# Binder edits against a Micrococcales DUF1932 protein

The binder covers a helical surface on a DUF1932 domain-containing protein from Micrococcales. A nonpolar patch of tryptophan, alanine, valine and leucine lies there beside a polar stretch rich in arginine. The binder, an 88-residue miniprotein, meets it mainly through its third helix.

Target sequence: MKSLAAVVVEAVTAGRAAGCEDWVRDQIAGQLSGDVAAKIERYESGSRKHAVRRGHEMESVVEHLGALGVPSEMSEASVRFLGRLAEEERAAEQPRRA

Starting binder: SKVEEEIDKVMKEADEVLDKMAEEAKKHGSSLSSEAEEEKDEAKEAVKKEAEEVKNENDPEDVKESLQTELFAAILHLAHNLRKIISQ

Structure prediction before any mutation:
Amino acid sequence: MKSLAAVVVEAVTAGRAAGCEDWVRDQIAGQLSGDVAAKIERYESGSRKHAVRRGHEMESVVEHLGALGVPSEMSEASVRFLGRLAEEERAAEQPRRA
Amino acid sequence: SKVEEEIDKVMKEADEVLDKMAEEAKKHGSSLSSEAEEEKDEAKEAVKKEAEEVKNENDPEDVKESLQTELFAAILHLAHNLRKIISQ
């Protein structure tokens, strides 16, 4: 829960710096409501399926946060995590006993 | 289709939020209007390009999340460029 809170705070801080705090808060509220169980499944499956692309998207977010002077610690961690997840998925899809 | 519905919703949201950012920037001086509009149009184009790239996907939720991430990046990029324009 505290790591989730850290991600939320970084995103809100970014939104405030960009002048779009309300938009960011609304997106987060939307993500944390509704069919949360389905969203949890989607976070895991989507991250594994799209780890390379999402890693590159997060690299872009890190760059833009830096330009705004907003610390990007959680986004940087996401880049590293998605990079590792991409390697795990690549290894898992390797035909070993074919 | 559900994918087209999600794209339409996010594109409408993008227009609203990006237009609002440009209008706020213009309050700092009418001489900034041309530059603010150009940066806003560039940000909208980035979201439109992502929408074209994902419109043939079959997963509406994945399309929505990709577009929301692109819109967030576009917002950050526009905010940076508008700050540069205002600080000049």

All structures and binding effects here come from computational prediction, not laboratory measurement. Each mutant edits the binder and is compared with the baseline, the best design so far.

## The Trp23 patch and the ends of helix 3

Q: Does p.Glu13Asp + p.Phe72Tyr reduce predicted binding to the target?

A: No, predicted binding increases, and both edits enter the baseline. In helix 1, the shorter Asp13 keeps a hydrogen bond to target Trp23 but loses the packing there and the bond to Gln27. In helix 3, Tyr72 adds a hydroxyl while keeping the ring against target Ala14, Trp23, Val24 and Val61. These contacts leave the gain unexplained.

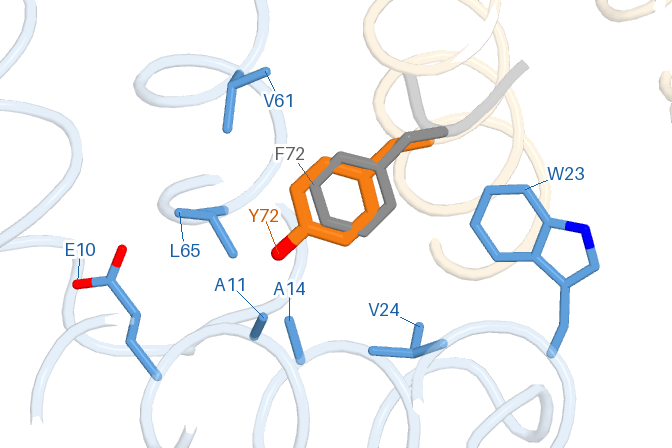
The p.Phe72Tyr edit near target Ala14, Trp23, Val24 and Val61, with the old side chain gray, the new one orange and target residues blue. Here and below, any dashes link polar atoms that lie close in one sampled model; the text follows the consensus of the predictions, so the two can differ.

Q: Is the p.Asp59Ile + p.Arg83Trp mutant expected to bind less well than the baseline?

A: Yes, far weaker binding is predicted, with no reliable placement of the binder. Loop residue Asp59 only grazes target Arg42 in the baseline, while Arg83 hydrogen-bonds to the target's Ala17 backbone and lies against Leu68. Rigid tryptophan may be unable to copy arginine's reach, though either edit could be responsible.

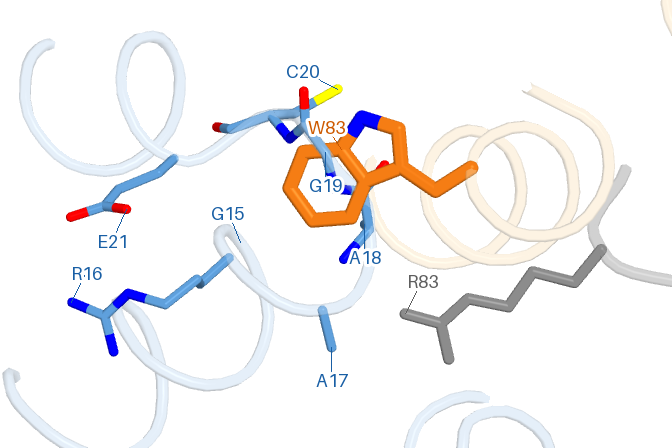
The p.Arg83Trp edit, laid onto the baseline pose, near target Ala17, Ala18 and Cys20.

Q: Any predicted binding penalty from p.Gln68Glu + p.Leu71Phe?

A: Yes, a large predicted penalty. Glu68 lacks glutamine's hydrogen-bond donor and loses the bond to target Gln27. Phe71 still meets target Trp23, but binder Tyr72 loses target Val24, suggesting that the bulkier ring may disturb the fit.

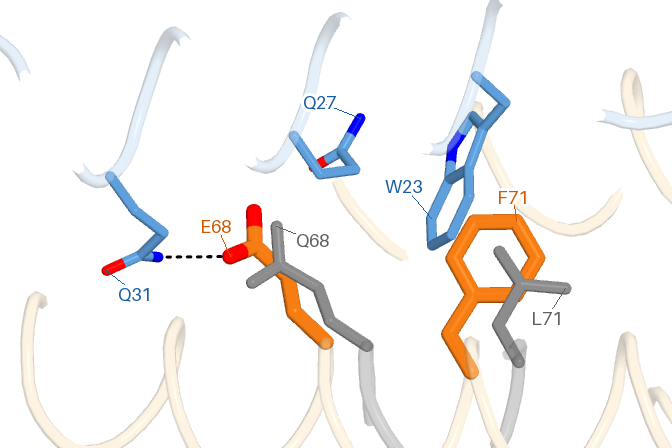
The p.Gln68Glu + p.Leu71Phe edits near target Trp23, Gln27 and Gln31.

## Helix 3 and its neighbouring helices

Q: What consequence does p.Glu65Met + p.Thr69Ile have for binding?

A: Predicted binding becomes weaker. Both original residues touch the target only lightly, whereas Met65 rests on its Tyr43 and Arg54, and Ile69 on its Glu57. The added contact may cover charged groups without giving them polar partners.

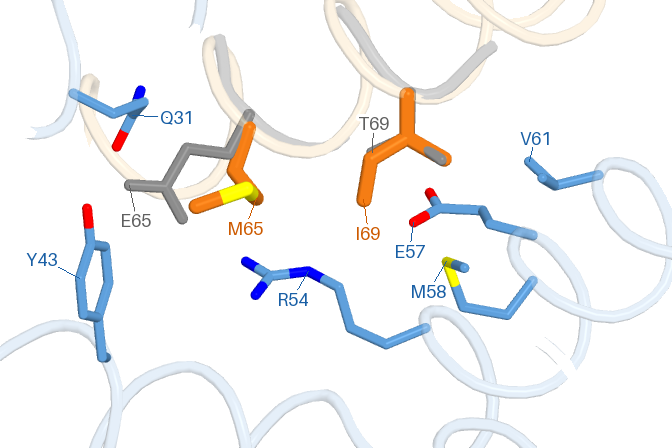
The p.Glu65Met + p.Thr69Ile edits near target Tyr43, Arg54 and Glu57.

Q: Suppose p.Glu61Arg + p.Leu76Ile is introduced. What happens to binding?

A: It is expected to decrease. Glu61 lies against target Arg42, so arginine here brings two positive charges together. Ile76, branched closer to the backbone than leucine, keeps target His64 and Leu65 but loses Ala14 and Leu68. Both changes plausibly cost something.

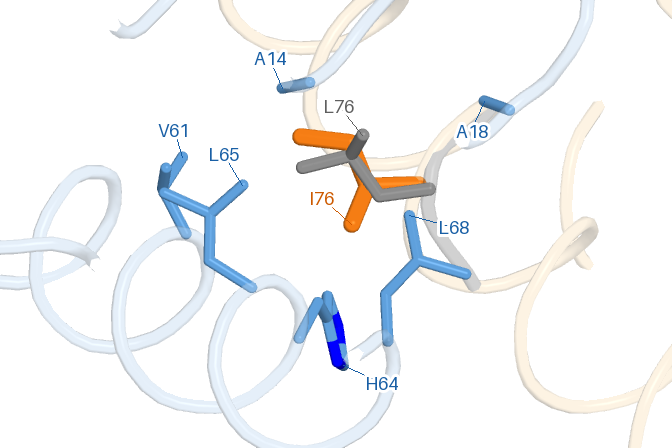
The p.Leu76Ile edit near target Ala14, His64, Leu65 and Leu68.

Q: Which label fits p.Val17Ile + p.His80Lys: beneficial, detrimental or neutral?

A: Detrimental, by prediction. In helix 1, Ile17 adds target Cys20 to valine's contact with Trp23. Lys80 stays against target Ala67 but drops histidine's hydrogen bond to that backbone, a loss that may outweigh the extra packing.

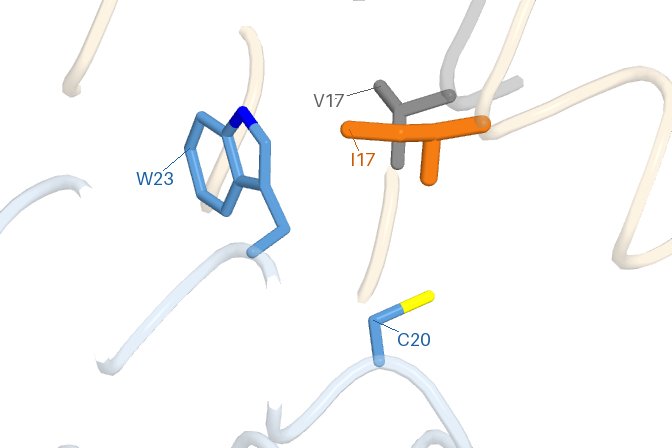
The p.Val17Ile edit near target Cys20 and Trp23.

Q: Does p.Val54Leu + p.His77Lys reduce modelled binding to the target?

A: No, modelled binding increases, and both edits carry forward. Position 54, in helix 2, has no consistent target contact before or after, and Lys77 rests on target His64 as histidine does. The contacts offer no explanation, though both new residues generally suit helices better.

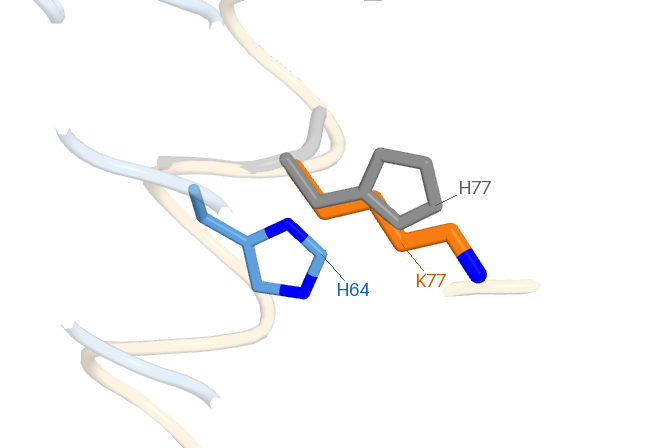
The p.His77Lys edit beside target His64.

Q: Is the p.Glu70Met mutant expected to bind less well than the baseline?

A: No, better binding is predicted, and Met70 joins the baseline. Glu70 has no lasting target contact, whereas methionine lies against target Glu57. Binder Ala73 gains target Ser60, and binder Glu50 no longer sits close to target Glu57, although binder Ser66 loses its hydrogen bond to target Arg53. Replacing an acid with a flexible, neutral chain probably eases repulsion while adding packing.

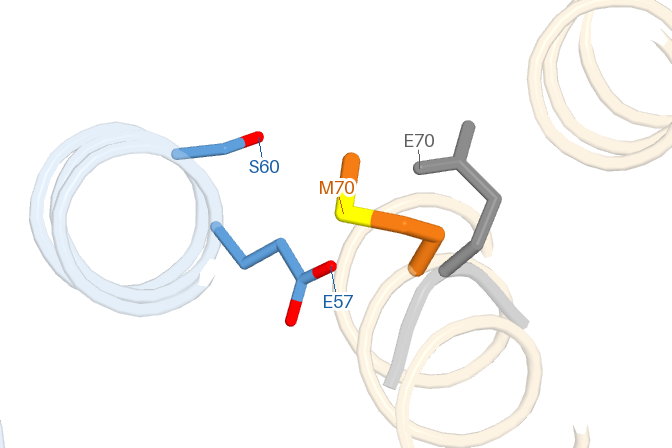
The p.Glu70Met edit near target Glu57 and Ser60.

## The nonpolar patch and its charged border

Q: Any predicted binding penalty from p.Tyr72Trp?

A: Yes, a penalty is predicted. Trp72 keeps tyrosine's partners and adds target Gly15, but binder Met21 and Ile75 lose target Cys20, and binder Leu76 loses target Ala14. The larger ring seems to prop its neighbours away from the surface.

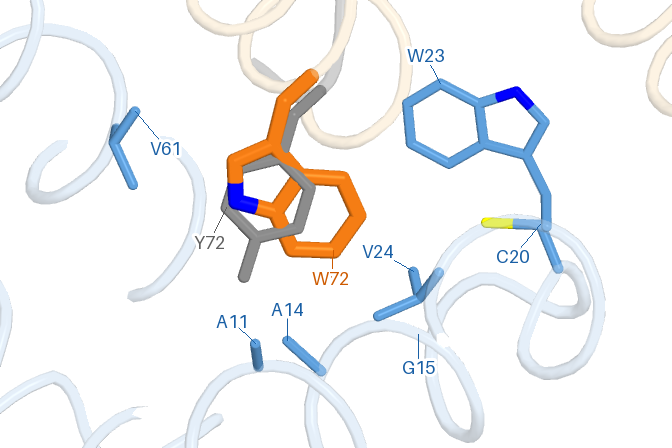
The p.Tyr72Trp edit near target Ala14, Gly15, Cys20 and Trp23.

Q: What consequence does p.Glu61Arg + p.Leu71Glu have for binding?

A: Computed binding becomes far weaker. Arg61 again faces the like charge of target Arg42, and Glu71 puts an acid where leucine covers target Trp23. Binder Asp62 also loses its salt bridge to target Arg53, and binder Tyr72 loses target Val24. Both charges look poorly placed.

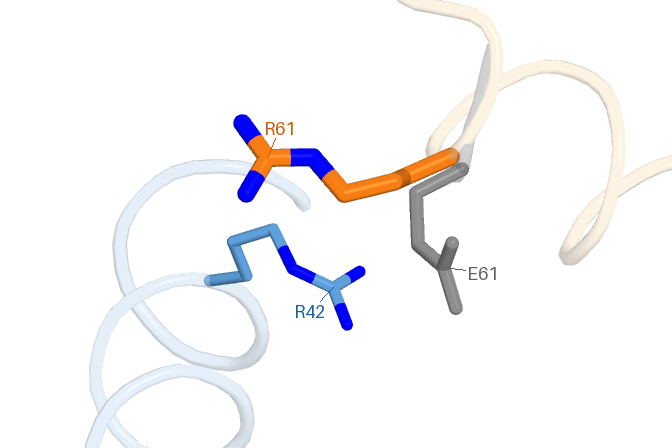
The p.Glu61Arg edit beside target Arg42.

Q: Suppose p.Met70Glu + p.Ala79Leu is introduced. What happens to binding?

A: Predicted binding falls sharply, leaving no dependable bound structure. The first edit undoes the favorable methionine against target Glu57. The second enlarges an alanine that nestles against target Ala18 and Leu68, where leucine may lack room.

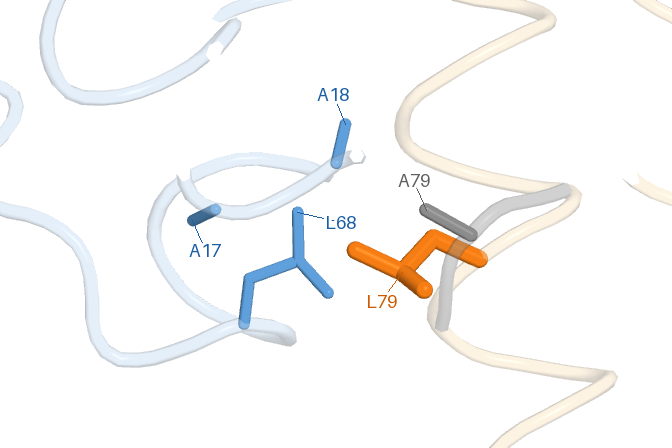
The p.Ala79Leu edit near target Ala17, Ala18 and Leu68.

Q: Which label fits p.Glu65Arg + p.Tyr72Asp: beneficial, detrimental or neutral?

A: Strongly detrimental in the prediction, with the binder's position unresolved. Arg65 reverses the charge of a glutamate that hydrogen-bonds to target Gln31 in this baseline. Asp72 replaces the ring spanning target Ala14, Trp23, Val24 and Val61, probably leaving a gap and a charge in nonpolar surroundings.

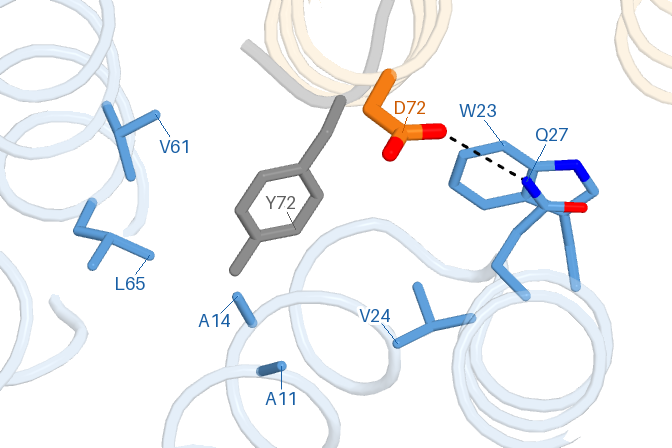
The p.Tyr72Asp edit near target Ala14, Trp23, Val24 and Val61.

## The target's Ser60 face and the binder's loop

Q: Does p.Ala73Gly + p.Lys77Gln reduce predicted binding to the target?

A: Yes, predicted binding drops greatly. Gly73 loses alanine's contact with target Ser60, and binder Met70 loses target Glu57. Gln77 keeps the packing on target His64 and adds a hydrogen bond, so suspicion leans toward glycine, which tends to loosen helices.

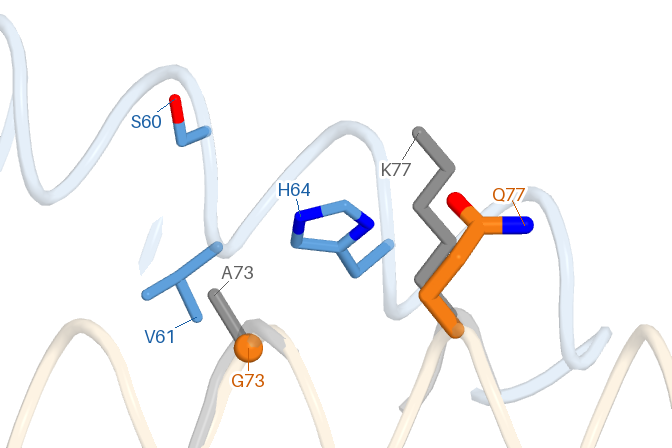
The p.Ala73Gly + p.Lys77Gln edits near target Ser60, Val61 and His64.

Q: Is the p.Asp13Glu + p.Ala73Leu mutant expected to bind less well than the baseline?

A: Yes, much weaker binding is predicted. Glu13 loses aspartate's hydrogen bond to target Trp23, while Leu73 reaches target Val61 as well as Ser60. Binder Asp62 trades salt bridges with target Arg53 and Arg54 for one with Arg42, suggesting that the added bulk shifts the binder.

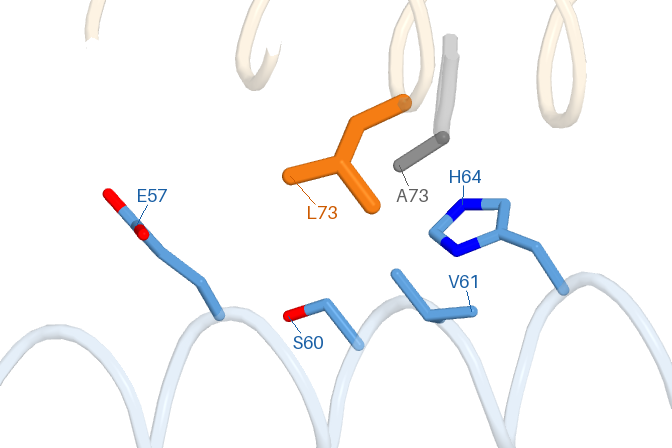
The p.Ala73Leu edit near target Ser60, Val61 and His64.

Q: Any computed binding penalty from p.Glu57Asp + p.Leu71Pro?

A: Yes, a large computed penalty, and no trustworthy pose emerges. The binder's loop residue Glu57 merely brushes target His50 and Arg53, whereas Leu71 covers target Trp23. Proline in the middle of helix 3 is the likelier cause, since it interrupts backbone hydrogen bonding.

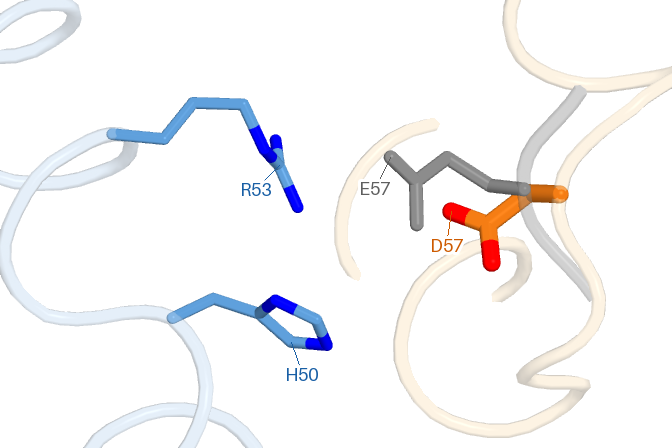
The p.Glu57Asp edit near target His50 and Arg53.

Q: What consequence does p.Asp59Glu + p.Lys77Glu have for binding?

A: Essentially none is predicted, and the baseline stands. Glu59 exchanges aspartate's salt bridge to target Arg42 for one to Lys49, plus a hydrogen bond to His50. Glu77 still rests on target His64, though binder Ala73 loses target Ser60. Both sites seem adaptable, unless the effects cancel.

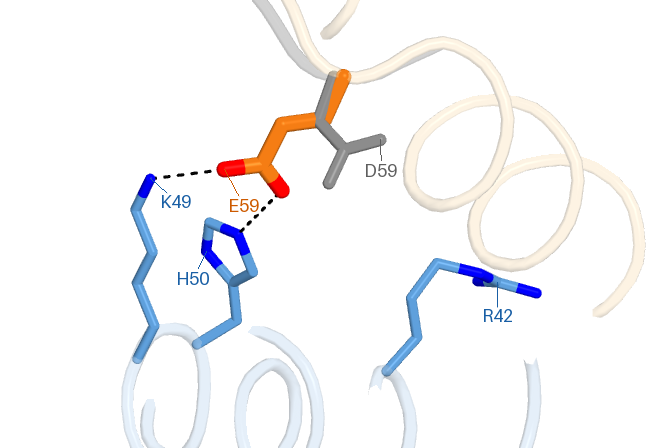
The p.Asp59Glu edit near target Arg42, Lys49 and His50.

## The interface as a whole

The best design carries p.Glu13Asp + p.Val54Leu + p.Glu70Met + p.Phe72Tyr + p.His77Lys. It is predicted to bind far better than the start, with a confidently modelled interface in which Leu54 also touches target Arg53.

Final binder: SKVEEEIDKVMKDADEVLDKMAEEAKKHGSSLSSEAEEEKDEAKEAVKKEAEELKNENDPEDVKESLQTMLYAAILKLAHNLRKIISQ

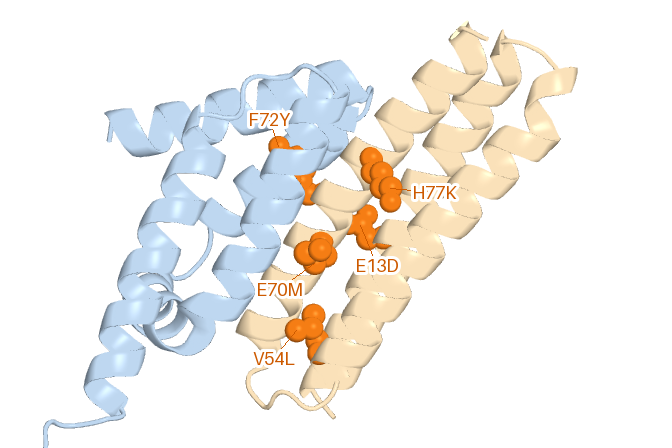
The final complex, with the target pale blue, the binder pale orange and side chains that differ from the start as orange spheres.

The predictions favor a closely fitted nonpolar centre: binder Tyr72 across target Ala14, Trp23, Val24 and Val61, flanked by Leu71, Ile75 and Leu76, with Val17 and Met21 assisting from helix 1. They favor small alanines at binder positions 73 and 79, and neutral Met70 against target Glu57.

Around that centre, they favor hydrogen bonds from binder Asp13, Gln68, His80 and Arg83, and acids at 59, 61 and 62 facing the target's basic stretch. Position 77 appears to accept either charge.

They disfavor tryptophan at binder position 72 and glutamate at 70. On the less certain evidence of paired edits, they also disfavor charge at 71 or 72, arginine at 61, nonpolar replacements at 65 and 69, added bulk at 71, 73 or 79, and glycine or proline within helix 3.